Student: The target is a putative PIN-family toxin component of a toxin-antitoxin system from Betaproteobacteria: MLRLVLDTNVVLDLLYWNDPAAIPLQLGLDCGAARLLCDAACLEELRRVLRLTRFGLDEPAQARLWQRYRDTCEPVATPPAPSHPLPRCKDPDDQKFLELAFAGVADLLVTKDKALLALARRRKALGRLAIVTPAEAGLRLAPAFRPDATETAA

The starting binder is a nanobody: QVQLQESGGGLVQAGGSLRLSCAASGRTSSIISMGWFRQAPGKEREFVATIYLGGGYTYYTDSVKGRFTISRDNAKNTVYLQMNSLKPDDTAVYYCAAREQLLKRILRESSYDYWGQGTQVTVSS

In silico complex, binder last:
Amino acid sequence: MLRLVLDTNVVLDLLYWNDPAAIPLQLGLDCGAARLLCDAACLEELRRVLRLTRFGLDEPAQARLWQRYRDTCEPVATPPAPSHPLPRCKDPDDQKFLELAFAGVADLLVTKDKALLALARRRKALGRLAIVTPAEAGLRLAPAFRPDATETAA
Amino acid sequence: QVQLQESGGGLVQAGGSLRLSCAASGRTSSIISMGWFRQAPGKEREFVATIYLGGGYTYYTDSVKGRFTISRDNAKNTVYLQMNSLKPDDTAVYYCAAREQLLKRILRESSYDYWGQGTQVTVSS
Repeated sequence: MLRLVLDTNVVLDLLYWNDPAAIPLQLGLDCGAARLLCDAACLEELRRVLRLTRFGLDEPAQARLWQRYRDTCEPVATPPAPSHPLPRCKDPDDQKFLELAFAGVADLLVTKDKALLALARRRKALGRLAIVTPAEAGLRLAPAFRPDATETAA
Repeated sequence: QVQLQESGGGLVQAGGSLRLSCAASGRTSSIISMGWFRQAPGKEREFVATIYLGGGYTYYTDSVKGRFTISRDNAKNTVYLQMNSLKPDDTAVYYCAAREQLLKRILRESSYDYWGQGTQVTVSS
């Protein structure tokens, strides 16, 4: 079972856009191979983003989507300051996802954002955490819902 | 908006096979996944299997893995459940269900937007 942090755009691919490219990630959640982590800061960013006029959502619809995501997640109490230095994202608004990922002992930070993905090569600084695209996250989860593809190779 | 019609239920001996069909009609373009639930007498409705229409990904409850196969025919908006090695414990009304939204729990009935009327499957010993 992998512990995942999703950036806000990946959350929206699942929550609002219903993007077919996110189906492998959804399958990992459905079969119990993945668990989502959230904290107050990342949930507040989602709340602010859902208010943007481009989504065309009234306040009840915003609240329903926000609550659906929150109820899907395991809550994490992210400390105000990390116990050790974290890699710094060029976009400071995205630093909260790294903070959540370390505080929650995440296995994967799933993102499409180039600024976060640029940190993926910082392996010593990331430790056990991997920063991956949604497609790569799906590949890591695939054995849990397509076991025949890996187990029957012998 | 979407109508689901099951067919293919019936009476079968233990060890036998049945194939269920679920035809979807109406505004089917919004459906992300289709699947099956079942309800035995006196029991709560339980999840059986689902197929995601994008990519053809499938998922099964543990009690049916290796015995049941879910598949689809895109041209006909039809989903099938091939049930092999049937057991008396598989006796239930089987319901087709369809889901329009991700980030809902696959095992919960409330995650599914459309339901069929059900088809009876009876497995005799």

How does it sit?

Tutor: All structures and binding effects here are computed, and none has been tested experimentally. Numbering runs sequentially along each chain. In CDR2, the binder's Y52 and Y57 cover the target's helical I23 and L27, while Y59 meets C31. In CDR3, L102 and L103 settle around the target's L14, and R99 forms a salt bridge with its D30. CDR1 adds I32, against the target's loop residue N18.

Student: The first round is I106→A, in CDR3, where the isoleucine rests on the target's D30. What happens?

Tutor: The change is predicted to improve binding, so this design becomes the parent. A106 still touches D30 and adds a backbone hydrogen bond to it, while the binder's L103 reaches the target's Y69. A smaller side chain may let the loop settle closer.

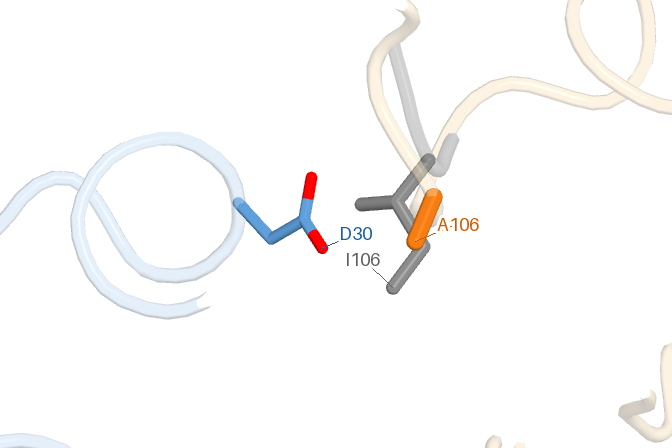
I106→A beside D30, with the old side chain gray, the new one orange and target residues blue. Here and below, any dashes link polar atoms that lie close in one sampled model; some don't hold up in repeat predictions, and the text doesn't count them.

Student: What about K104→Q with R105→P? K104 lies against the target's R68 and bonds to Q26 through its backbone; R105 only grazes D30.

Tutor: Together they are predicted to strengthen binding, and both are kept. Q104 retains the backbone bond and P105 makes little contact, while the binder's R99 loses its salt bridge. Removing a positive charge beside R68 may help, as may proline's stiffness, but neither change is isolated.

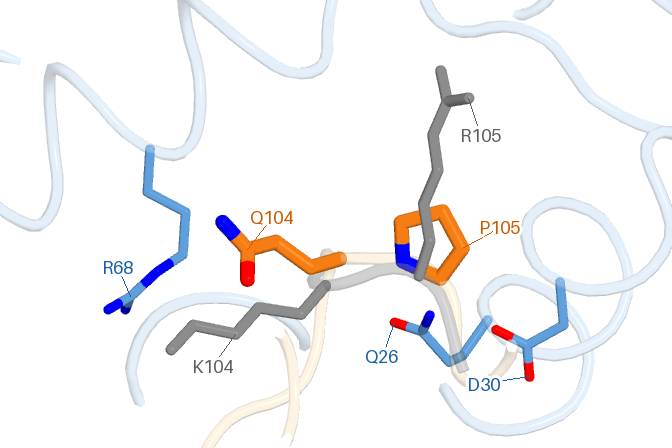
K104→Q and R105→P with the target's Q26, D30 and R68.

Student: And R99→K? That arginine now just brushes the target's Q26.

Tutor: Lysine is predicted to improve binding and joins the parent. It has no lasting target contact, but the binder's L102 gains A22 and I23, and Y59 gains F145. The benefit is probably indirect.

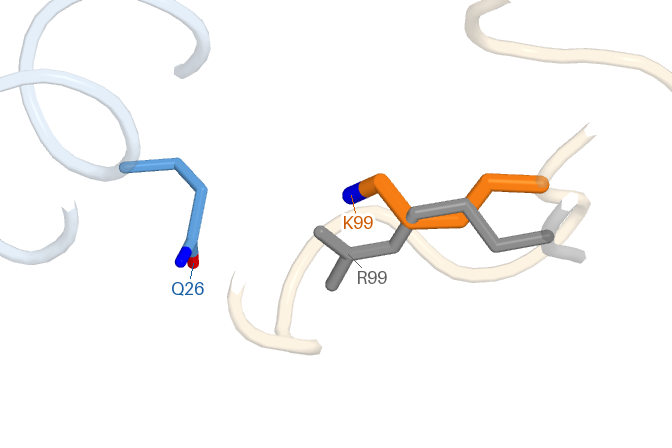
R99→K near the target's Q26.

Student: In CDR1, I32 leans on the target's N18. How does I32→K fare?

Tutor: It is predicted to weaken binding, so I32 stays. Lysine still meets N18, but the pose shifts and the binder's E100 loses a backbone hydrogen bond to N18. A compact nonpolar side chain may support this edge better.

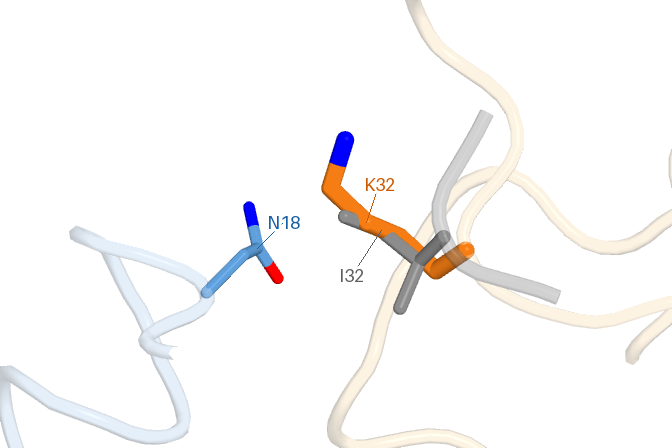
I32→K beside the target's N18.

Student: G54 in CDR2 hardly reaches the target's P20 and I23. What does G54→A do?

Tutor: Predicted binding is essentially unchanged, and the parent keeps glycine. The added methyl group rests on P20, apparently to little effect.

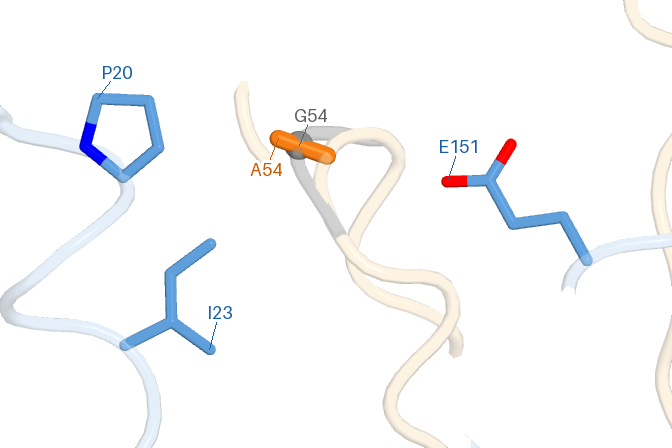
G54→A with the target's P20, I23 and E151.

Student: L103 nestles against the target's L14, L15 and Y69, with a backbone-to-backbone hydrogen bond to L14. What about L103→E?

Tutor: Glutamate is predicted to impair binding and is dropped. It forms a salt bridge with R68, but loses Y69 and the L14 bond. The binder's Q101 and Q104 also lose their hydrogen bonds to R68 and Q26. The ion pair probably cannot repay putting a charge among nonpolar residues.

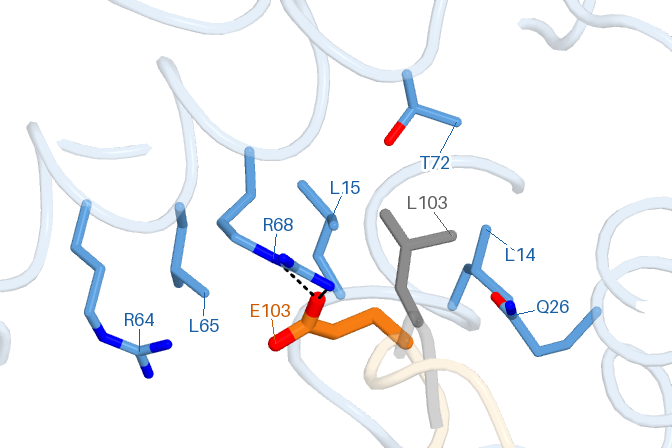
L103→E among the target's L14, L15, R68 and neighbors.

Student: How about L107→K, where the CDR3 leucine only skims the target's D30?

Tutor: This is predicted to strengthen binding, giving a new parent. K107 has no steady partner, but the binder's Y59 leaves F145, packs against D30 and hydrogen-bonds to its backbone. Lysine may suit an exposed spot near an acid, though no salt bridge appears.

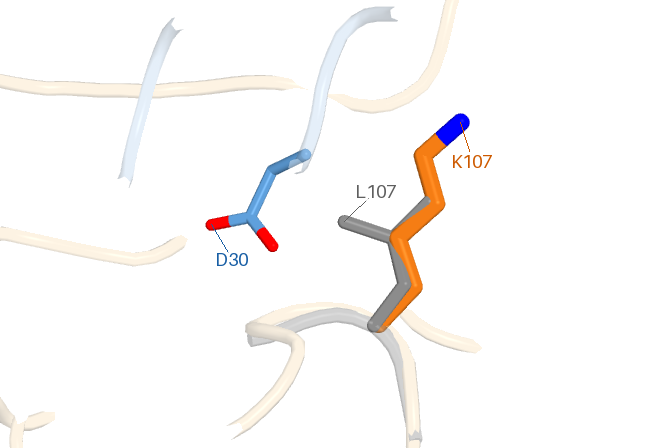
L107→K near the target's D30.

Student: Back at the leucine against the target's L14, L15 and Y69, what does L103→I give?

Tutor: The change is predicted to weaken binding, so leucine remains. Isoleucine keeps those contacts, adds R68 and makes a backbone bond to Q26, while the binder's Q104 loses its own. The contacts don't clearly explain the result; branching nearer the backbone may fit less comfortably.

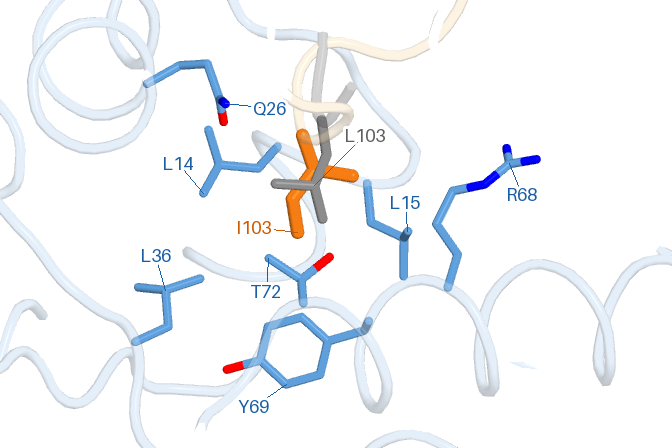
L103→I with the target's L14, L15, Q26, Y69 and neighbors.

Student: Y59 touches the target's D30 and C31 and bonds to the D30 backbone. What happens with Y59→L?

Tutor: Binding is predicted to stay about level, and the parent stands. Leucine gives up the bond and C31 but packs against L27 and D30, perhaps an even trade.

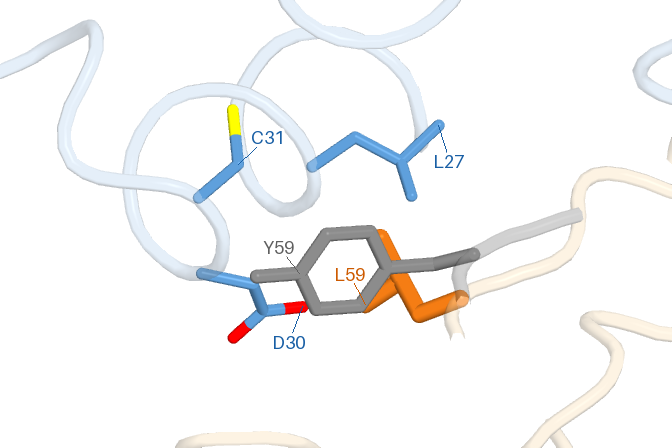
Y59→L with the target's L27, D30 and C31.

Student: And Y52→S, at the ring lying across the target's I23 and L27?

Tutor: Serine is predicted to impair binding severely and is discarded. It reaches only I23, and the pose moves. It is probably too small and polar to cover this hydrophobic stretch of helix.

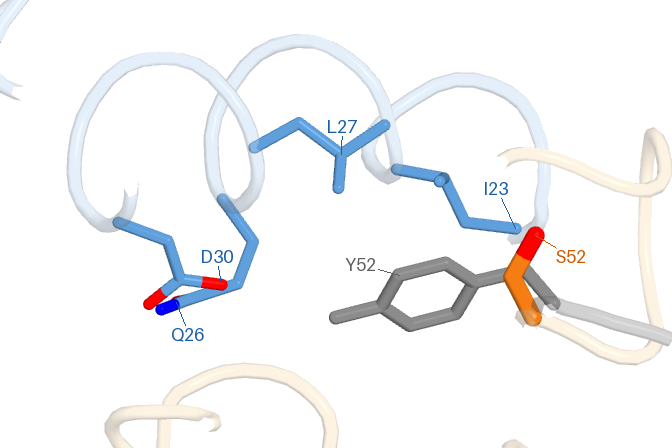
Y52→S with the target's I23, Q26, L27 and D30.

Student: L102 contacts the target's L14, N18, A22, I23 and Q26, and its backbone bonds to N18. How does L102→M compare?

Tutor: Methionine is predicted to weaken binding, so the parent is retained. It loses A22 and the N18 bond, and the neighboring L103 loses Y69 and its bond to L14. Leucine's shape seems to hold this stretch of CDR3 in place better than a flexible chain.

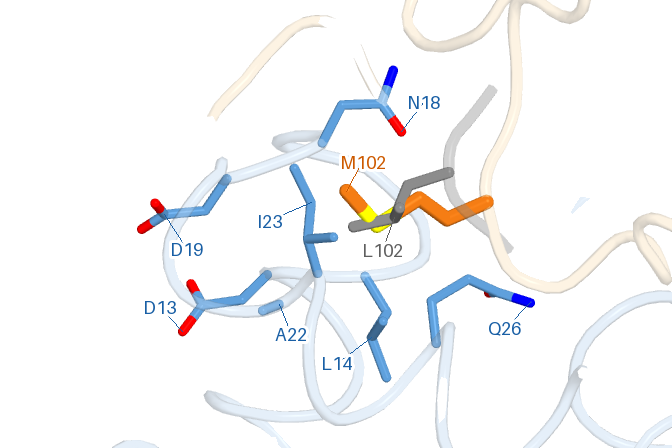
L102→M among the target's L14, N18, A22, I23 and neighbors.

Student: What about I32→Q with A106→K? I32 sits on the target's N18, while A106 touches D30 and bonds to it through the backbone.

Tutor: The pair is predicted to impair binding greatly, and neither is kept. The pose shifts: Q32 stays on N18, but K106 leaves D30 for T72 and the backbone of C73. The binder's Y59 also loses its D30 bond. Lysine may be too long here, though either change could be responsible.

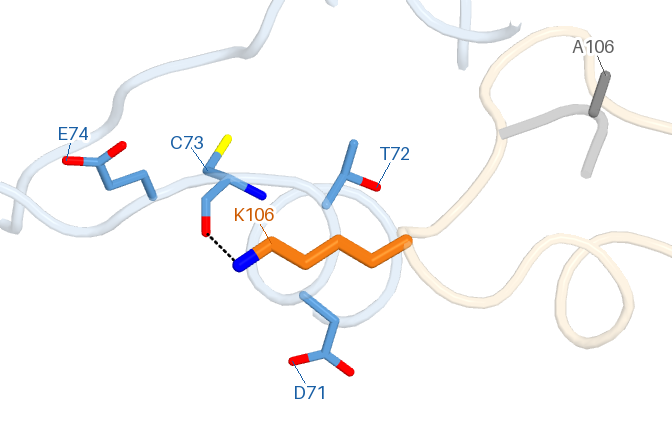
A106→K with the target's D71, T72, C73 and E74, the old binder laid onto the new pose.

Student: Returning to the tyrosine over the target's I23 and L27, what does Y52→W do?

Tutor: No real difference in binding is predicted, so tyrosine stays. Tryptophan covers the same residues. Given the serine result, a broad side chain seems to matter more than the hydroxyl.

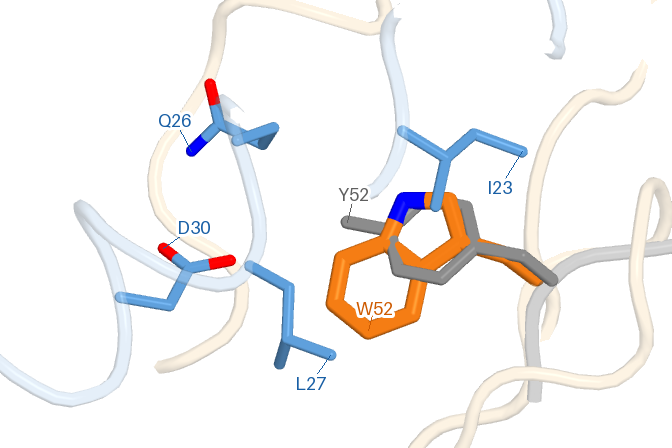
Y52→W with the target's I23, Q26, L27 and D30.

Student: And Y57→W with L102→V? Y57 spans the target's I23, P24, L27, F145 and R146, while L102 fills the space around L14, N18, A22, I23 and Q26.

Tutor: These are predicted to weaken binding sharply and are set aside. W57 keeps tyrosine's partners, whereas V102 loses L14, A22 and Q26, and the binder's E100 loses its N18 bond. That suggests valine is too short, but tryptophan cannot be cleared.

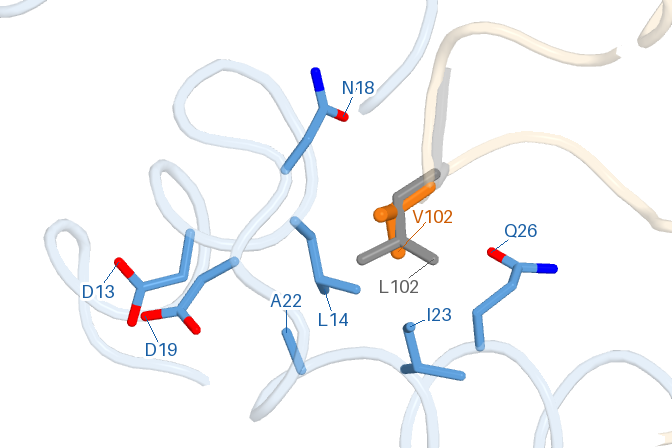
L102→V among the target's L14, N18, A22, Q26 and neighbors.

Student: What about Y52→M with Y57→L? Both rings cover the target's I23 and L27, and Y57 extends to P24, F145 and R146.

Tutor: Together they are predicted to impair binding substantially, leaving the parent in place. M52 keeps I23 and L27, but L57 holds only L27 and R146. Lost aromatic coverage is a plausible cause, though the blame cannot be divided.

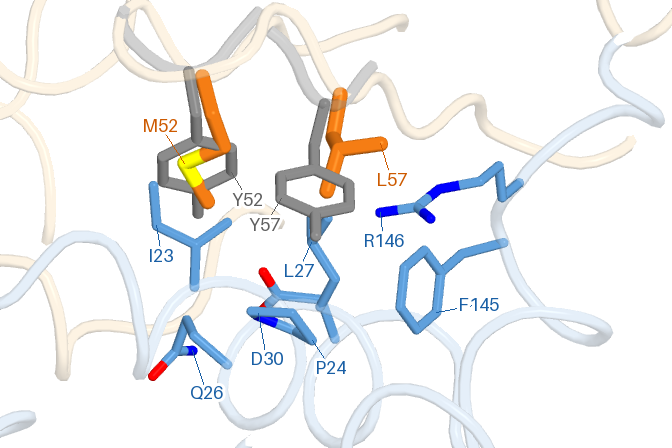
Y52→M and Y57→L with the target's I23, P24, L27, F145 and neighbors.

Student: Which design comes out best overall?

Tutor: The parent from round seven, carrying R99→K, K104→Q, R105→P, I106→A and L107→K, all in CDR3. Its interface is confidently modeled, and it is predicted to bind far better than the start: QVQLQESGGGLVQAGGSLRLSCAASGRTSSIISMGWFRQAPGKEREFVATIYLGGGYTYYTDSVKGRFTISRDNAKNTVYLQMNSLKPDDTAVYYCAAKEQLLQPAKRESSYDYWGQGTQVTVSS

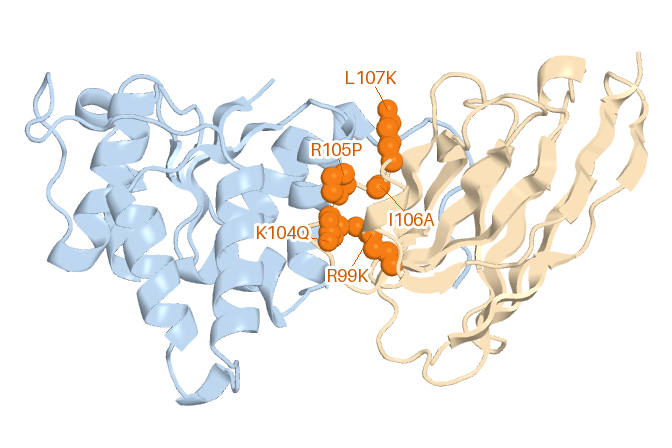
The final complex, with the target pale blue, the binder pale orange and side chains that differ from the start as orange spheres.

Student: So what does this target want from a binder?

Tutor: The predictions favor broad aromatic cover over the target's I23 and L27: tyrosine or tryptophan at binder position 52, with tyrosine the best-supported choice at 57. They favor leucines at 102 and 103, packed around the target's L14, with backbone bonds to N18 and L14. Isoleucine suits 32 beside N18, and a small alanine suits 106 beside D30. Neutral Q104 near R68 is favored together with P105, as are lysines at 99 and 107, which lack steady contacts. Positions 54 and 59 tolerate alanine and leucine, respectively.

The predictions argue against a small polar residue at 52, lysine at 32 and glutamate at 103, even with its salt bridge. Hydrophobicity alone is not enough either: methionine at 102 and isoleucine at 103 are each predicted to bind less well than leucine.